Scientist: The target is the DNA repair protein RecO: MLQKTKGIALKTTNYSESSIVAQIFTENLGLQSYLINGARKPKAKIHINMLQPLHLLDMVVYVKEGSNLQRIKEAHPAPALVQIPLDIKKSAVALFLNEILYKVLKHQHPDPQLFHFVFQSILWLDQTNLSIQNFHLCFLMKLSRFLGYLPSTTSQSKPFFDLMEGRFTDSLPAHSYALQEPHTSLFHSILSSSYENSADIAIKHNDRIYILQQIINFYKLHADNFGAVNSLEVLEEIFH

The starting design is a 75-residue minibinder: DERAEYERKKKLLVAFQFAKNNLDDPDEIFEDFQRGSRLFGLDYSDDELREIFEELRRNAGDSFSAMIRMLKHYR

Predicted complex (target, then binder):
């Protein structure tokens, strides 16, 4: 059965001398594995270069019920990424996004709204001329909504944030997973911002590192088997 | 001059990690590293990129700082 769907390429692996398996996050089918024959040939219909991490695709796919390995009829860039491959900061952020997405999307049901969010986030990263130093912080907090653990927000200023309960509090929690000022206010600003507004939030380098680490801890507390994030050091050094 | 060298080496490492993260075949990883390095505007020769790639590959898993130090003798 043929279906049209948009896709976001996450990872390729070797399958045989001439074939690869591509892990592609799709709008209508969730994360799917596609066997692609001949992807290394110069005249390939679907060349492996089209499937680089976070590449955006318009696809026509075969849907075989009960199969863990699907096939693609057609794929085209939609659109091609321009700035991410040319800008070291955008590339480092893309590496980080790719790692986070590969970790969290394995366990998700198909969700077109989550797909649209990720798709538009990648486009924004690729196209923006604003500062991206806080983009990944905003991305992680916006992503948490679709994963079911968006922090509770409040209009009242509260001095602490409980990472385990995911809420702002008046008292320091008894456990060690908490934010306090000045980081609570900075975190609230990130949580409340658009990508555009985040470019204007002044956060010192060391505070940004700390907040990012606490957001990763938040993910570790709420996501199953989240594990270590290998791209963190690169990301920290790029924005230094 | 030292800052410029550090920035060039950051580009090499990002290009390497991007290629290594996506692909399994060493020849394809090198080709993508080479392409990514050129897209970042690096002007190393093909022979130099091969040497850098093999050094990075042998030391993959070391910290960012350690990998940058391994590249000190390249301009």
């Amino acid at each position: 059965m043929l279906q049209k769907t948009k896709g976001i390429a996450l990872k390729t692996t070797n399958y045989s001398e001439s074939s690869i398996v591509a892990q592609i996050f799709t709008e209508n089918l969730g994360l799917q594995s596609y066997l692609i024959n001949g992807a290394r040939k110069p005249k390939a219909k679907i060349h492996i270069n089209m499937l680089q991490p976070l590449h955006l695709l318009d696809m026509v796919v075969y849907v075989k019920e009960g199969s863990n390995l699907q096939r693609i009829k057609e794929a085209h860039p939609a659109p091609a990424l321009v700035q991410i491959p040319l800008d070291i900061k955008k590339s480092a952020v893309a590496l980080f996004l790719n790692e986070i997405l590969y970790k969290v999307l394995k366990h998700q049901h198909p969700d077109p709204q989550l797909f649209h969010f990720v798709f538009q986030s990648i486009l924004w990263l690729d196209q923006t001329n604003l500062s991206i130093q806080n983009f990944h912080l905003c991305f992680l907090m916006k992503l948490s909504r679709f994963l079911g653990y968006l922090p509770s927000t409040t209009s009242q200023s509260k001095p602490f944030f409980d990472l385990m309960e995911g809420r702002f509090t008046d008292s320091l929690p008894a456990h060690s997973y908490a934010l306090q000022e000045p980081h609570t206010s900075l975190f609230h600003s990130i949580l409340s911002s658009s990508y555009e507004n985040s470019a204007d939030i002044a956060i010192k380098h060391n505070d940004r590192i700390y907040i990012l680490q606490q957001i990763i801890n938040f993910y570790k507390l709420h996501a199953d088997n989240f594990g270590a994030v290998n791209s963190l050091e690169v990301l920290e050094e790029i924005f230094h | 001059d030292e800052r410029a060298e550090y920035e060039r080496k950051k580009k090499l490492l990002v290009a390497f990690q991007f290629a290594k993260n996506n692909l399994d075949d060493p020849d394809e990883i090198f080709e993508d590293f080479q392409r990514g390095s050129r897209l970042f505007g690096l002007d190393y020769s093909d022979d130099e990129l091969r040497e850098i790639f093999e050094e990075l590959r042998r030391n993959a898993g070391d910290s960012f700082s350690a990998m940058i130090r391994m590249l000190k003798h390249y301009r």

What is the site like?

Colleague: It combines hydrophobic residues of RecO, including I48, P53, L86, I88, L95 and V234, with a strand at T12 to N14 and the charged R40, E233 and E237. All the structures and binding effects we discuss are computed, with none measured.

Scientist: How does the binder fare with N21K, D25E, R35F and F64Y together?

Colleague: It is predicted to bind far worse. In the parent sequence, N21 touches RecO's L95 and hydrogen-bonds through its backbone to the target's K11, while F64 lies against E233, V234 and E237. D25 and R35 only graze the target. The variant has no reliable placement, and no single substitution can be blamed.

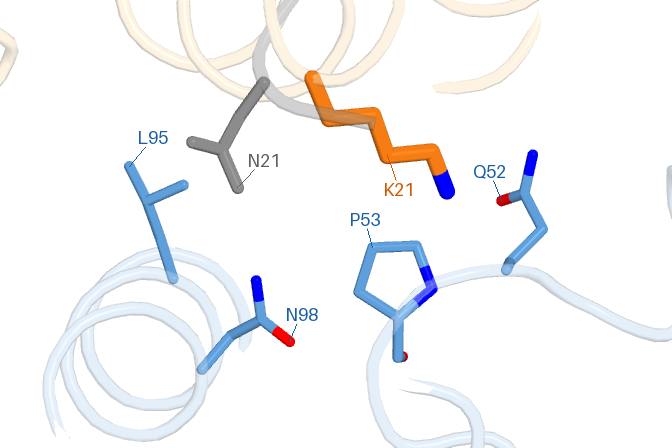
N21K overlaid on the parent pose near Q52, P53, L95 and N98, with the old side chain gray, the new one orange and target residues blue. These views use one predicted model apiece and draw its polar contacts as dashes; only those that persist from model to model count as bonds in the text.

Scientist: What about D24T, in the loop after the first helix?

Colleague: The calculation disfavors it. D24 rests against RecO's T13 and N14 and hydrogen-bonds to the N14 backbone. With threonine the pose becomes uncertain, perhaps because a carboxylate accepts that bond better.

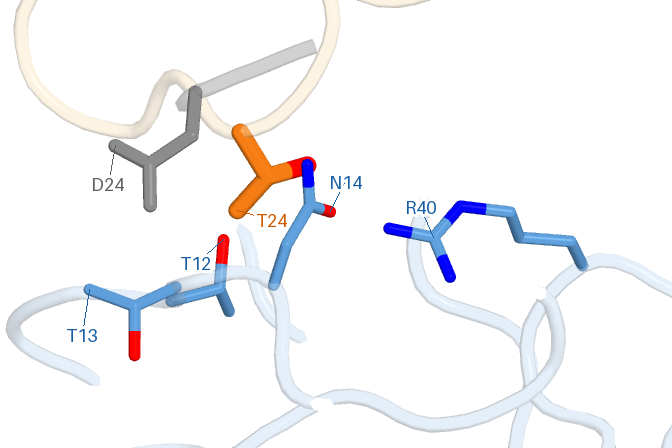
D24T overlaid on the parent pose, with target residues T12, T13, N14 and R40.

Scientist: And L39I, in the second helix?

Colleague: That design is predicted to bind much worse. L39 nestles against RecO's L86, but with isoleucine no dependable complex emerges. Branching closer to the backbone may spoil the fit or strain the helix.

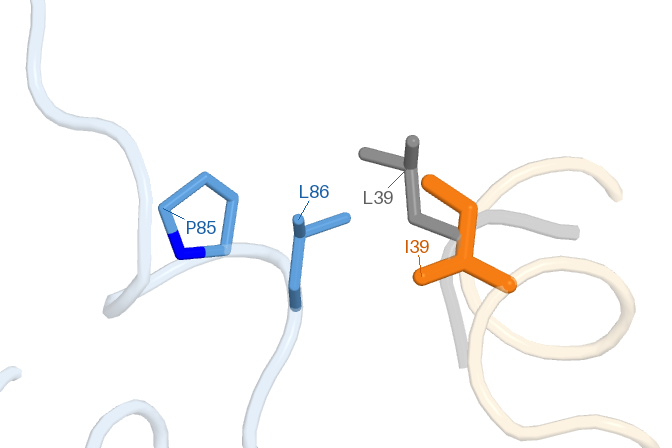
L39I beside target residues P85 and L86.

Scientist: What does L39F do there?

Colleague: It is strongly disfavored too, and the binder's placement is again unclear. Both replacements are hydrophobic, so I infer that the contact with L86 depends on leucine's particular shape.

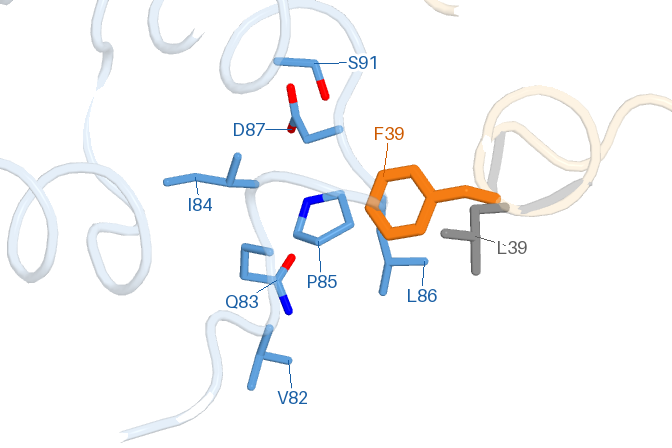
L39F overlaid on the parent pose, with target residues including P85, L86 and S91.

Scientist: Suppose we combine Q17N, N22G, L23N and S63A.

Colleague: Predicted binding is worse, with no trustworthy pose. The binder's N22 hydrogen-bonds to RecO's T12 and touches P53, and L23 leans on I48. Q17 and S63 make only marginal contact. Losing the side chain at 22 or the hydrophobic one at 23 could matter, but the design doesn't separate them.

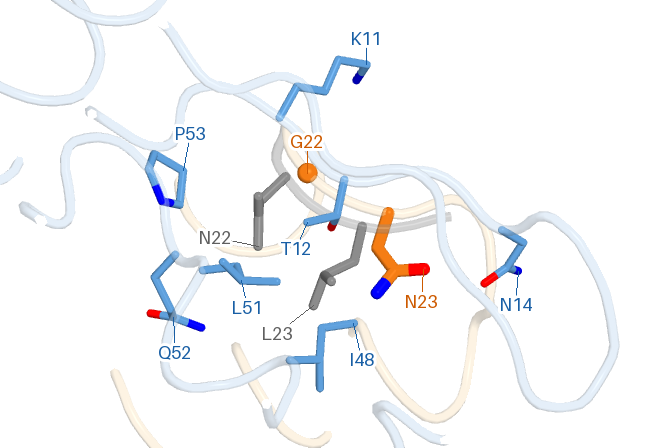
N22G and L23N overlaid on the parent pose, with target residues including T12, I48 and P53.

Scientist: How about F64R, in the fourth helix?

Colleague: The calculation disfavors it heavily. F64 lies across RecO's E233, V234 and E237, and its backbone hydrogen-bonds to E233. Arginine might seem a natural partner for the glutamates, yet no convincing pose results. A long, charged side chain may sit poorly against V234.

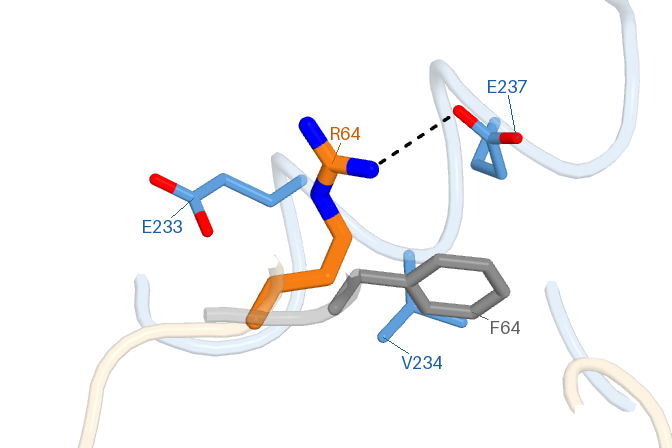
F64R with target residues E233, V234 and E237.

Scientist: What happens with K11R, in the binder's first helix?

Colleague: It is predicted to bind worse. Lysine and arginine both rest on RecO's I88, so the contacts don't explain the difference.

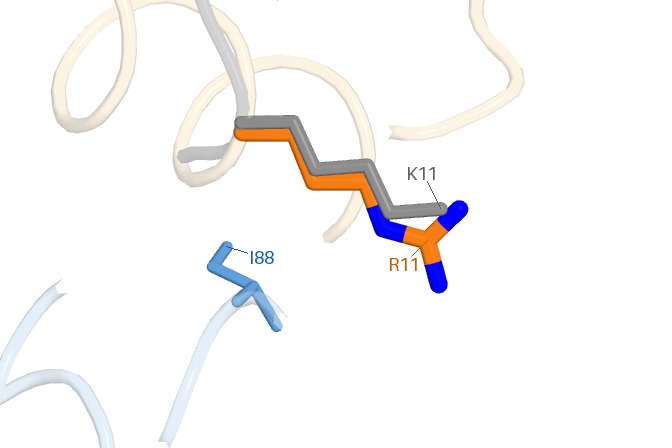
K11R beside target residue I88.

Scientist: And K11V?

Colleague: That is predicted to bind far worse, and the pose is no longer well defined. Lysine's long, flexible stem may reach I88 in a way that short valine cannot, although the arginine result suggests that length alone isn't enough.

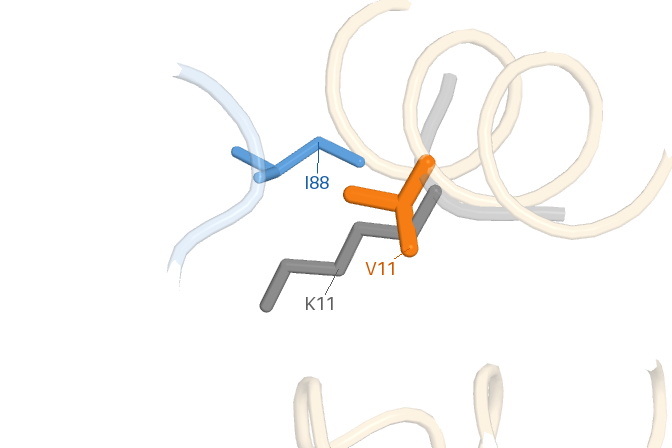
K11V beside target residue I88.

Scientist: What of R35K, in the second helix?

Colleague: It is disfavored. R35 just brushes RecO's Q52, whereas lysine makes no consistent contact. Arginine's extra reach may help, but so faint a contact is a thin explanation.

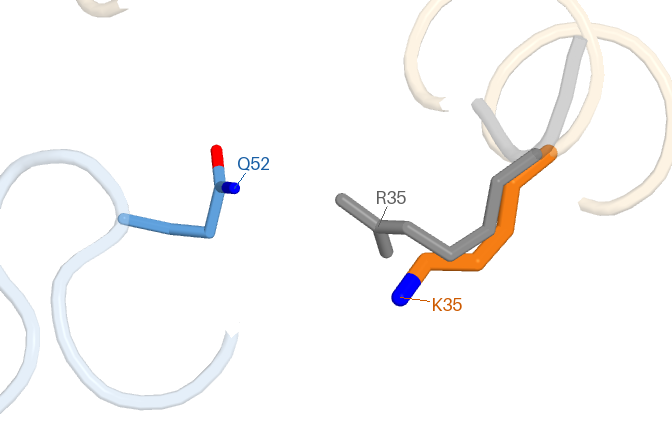
R35K near target residue Q52.

Scientist: How does F64A fare?

Colleague: It is predicted to bind better and becomes the parent sequence. Alanine keeps the backbone hydrogen bond to RecO's E233 and still touches E233 and V234, while the binder's I68 now meets E237. The ring appears dispensable, and a small side chain may let this helix settle more comfortably against the target.

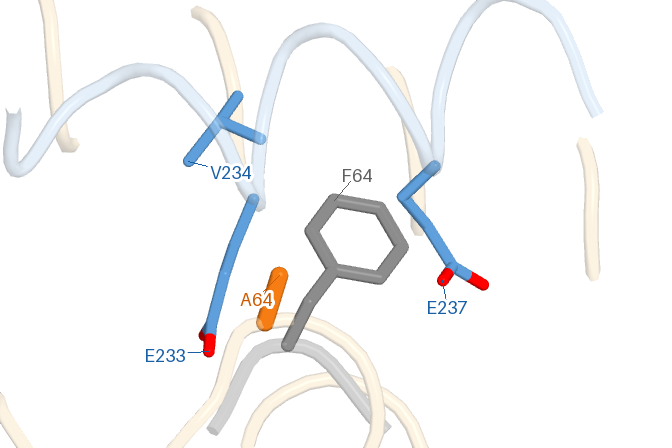
F64A with target residues E233, V234 and E237.

Scientist: What about N21L, near the end of the first helix?

Colleague: The calculation favors it, so it joins F64A in the parent sequence. Asparagine touches RecO's L95, whereas leucine reaches both L95 and P53, and the binder's Q17 also comes against L95. A nonpolar side chain plausibly suits this hydrophobic patch better than an amide, which is costly to strip of water.

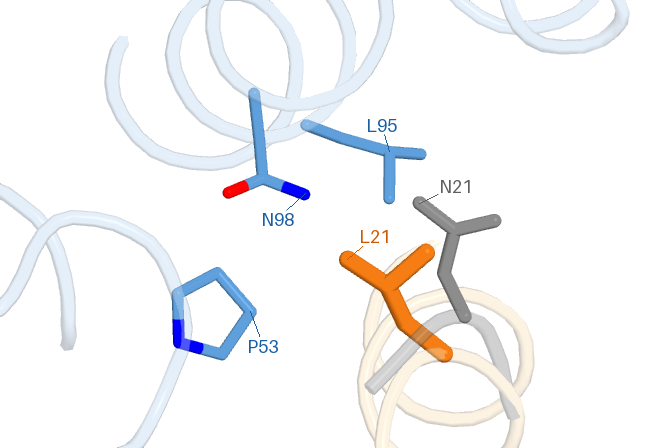
N21L with target residues P53, L95 and N98.

Scientist: And F18R, one turn earlier?

Colleague: It is predicted to bind much worse. F18 sits among RecO's P53, S91, A94 and L95, and with arginine the complex has no reliable arrangement. In this parent sequence, the substitution probably trades useful ring contacts for a charge in largely nonpolar surroundings.

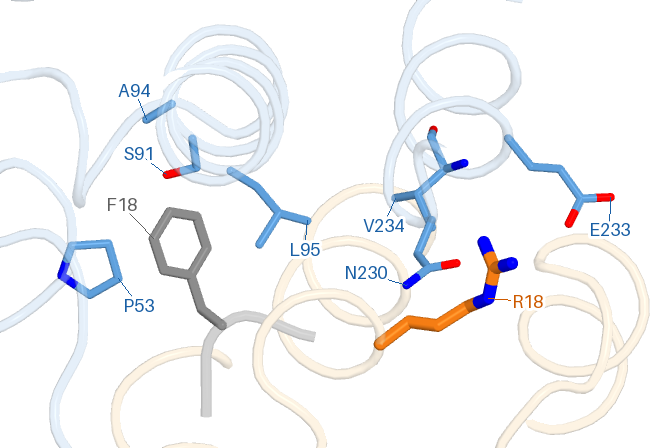
F18R overlaid on the parent pose, with target residues including P53, S91, A94 and L95.

Scientist: Take E28L, L39M, A64V and S65N together.

Colleague: That design is strongly disfavored, and its pose is uncertain. Leucine cannot form E28's salt bridge to RecO's R40, methionine reshapes the side chain facing L86, and valine adds bulk by E233 and V234. S65 only skims E237 in the parent sequence. Any of these substitutions could contribute.

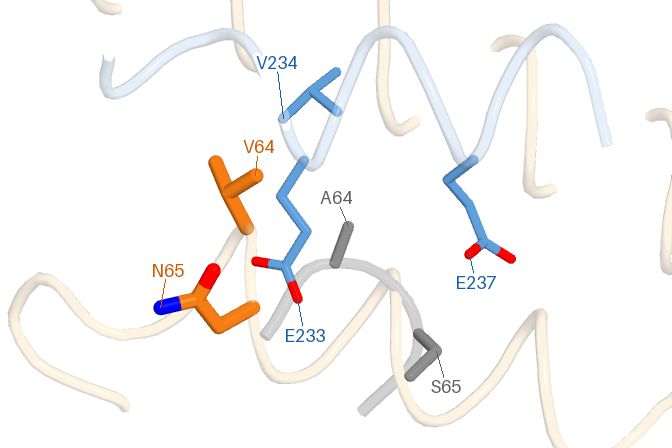
A64V and S65N overlaid on the parent pose, with target residues E233, V234 and E237.

Scientist: What does L23F do in the loop?

Colleague: Predicted binding is about the same, so L23 stays. Phenylalanine keeps the contact with RecO's I48 and adds Q52, which the binder's N22 now touches too. However, F18 loses P53, so gains and losses may cancel.

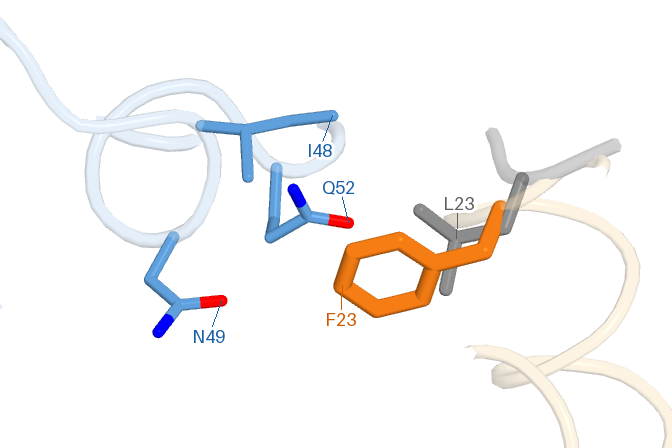
L23F with target residues I48, N49 and Q52.

Scientist: And K10L, F18R, N22F and Q34R together?

Colleague: This design is predicted to bind better, and all four are carried forward. L10 gives up lysine's hydrogen bond to the backbone of RecO's I238 but lies against both E237 and I238. R18 hydrogen-bonds to S91 and touches L95. F22 loses asparagine's bonds to the T12 and L51 backbones, keeps its own backbone bond to T12, and spreads over I48, L51, Q52 and P53. Neither residue at 34 makes lasting contact. Elsewhere, the binder's S65 gains hydrogen bonds to E233, while V14 leaves I238 and Q17 leaves L95 and V234.

Since F18R alone is strongly disfavored, its effect appears to depend on the accompanying substitutions. F22 may supply hydrophobic contact around P53 in place of F18, but none of the four can be credited individually.

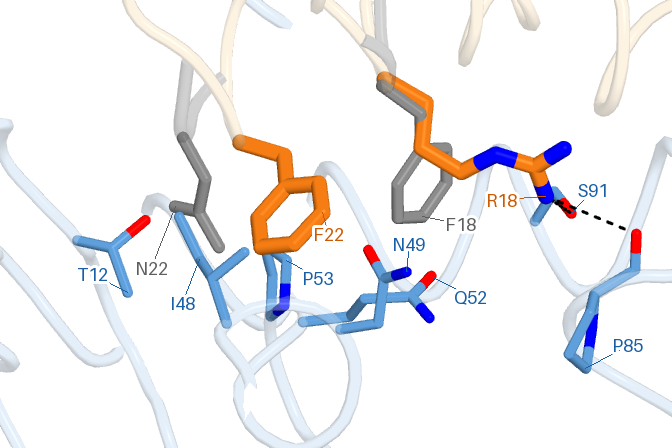
N22F and F18R with target residues including T12, I48, Q52, P53 and S91.

Scientist: Which design is best overall?

Colleague: This last one, carrying K10L, F18R, N21L, N22F, Q34R and F64A. It is predicted to bind far better than the starting design, with a confidently modelled interface: DERAEYERKLKLLVAFQRAKLFLDDPDEIFEDFRRGSRLFGLDYSDDELREIFEELRRNAGDSASAMIRMLKHYR

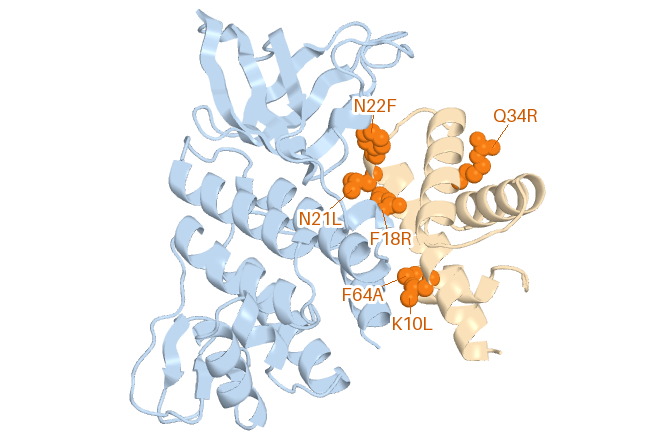
The final complex, with RecO pale blue, the binder pale orange and side chains that differ from the start as orange spheres.

Scientist: So what does RecO want from a binder?

Colleague: The predictions favor hydrophobic side chains around its P53, with leucine at binder position 21 and, in the final combination, phenylalanine at 22. Either leucine or phenylalanine at 23 can cover I48. Leucine is preferred at 39 against L86, and lysine at 11 against I88, which V14 and F40 also touch. Small alanine is favored at 64, beside E233 and V234. The best design also holds polar links from Y6 to E237, R18 to S91, D24 to the N14 backbone, E28 to R40 and S65 to E233.

The calculation argues against isoleucine or phenylalanine at 39, valine or arginine at 11, threonine at 24, lysine at 35 and arginine at 64. Arginine at 18 is disfavored on its own, and appears in a favored design only alongside L10, F22 and R34.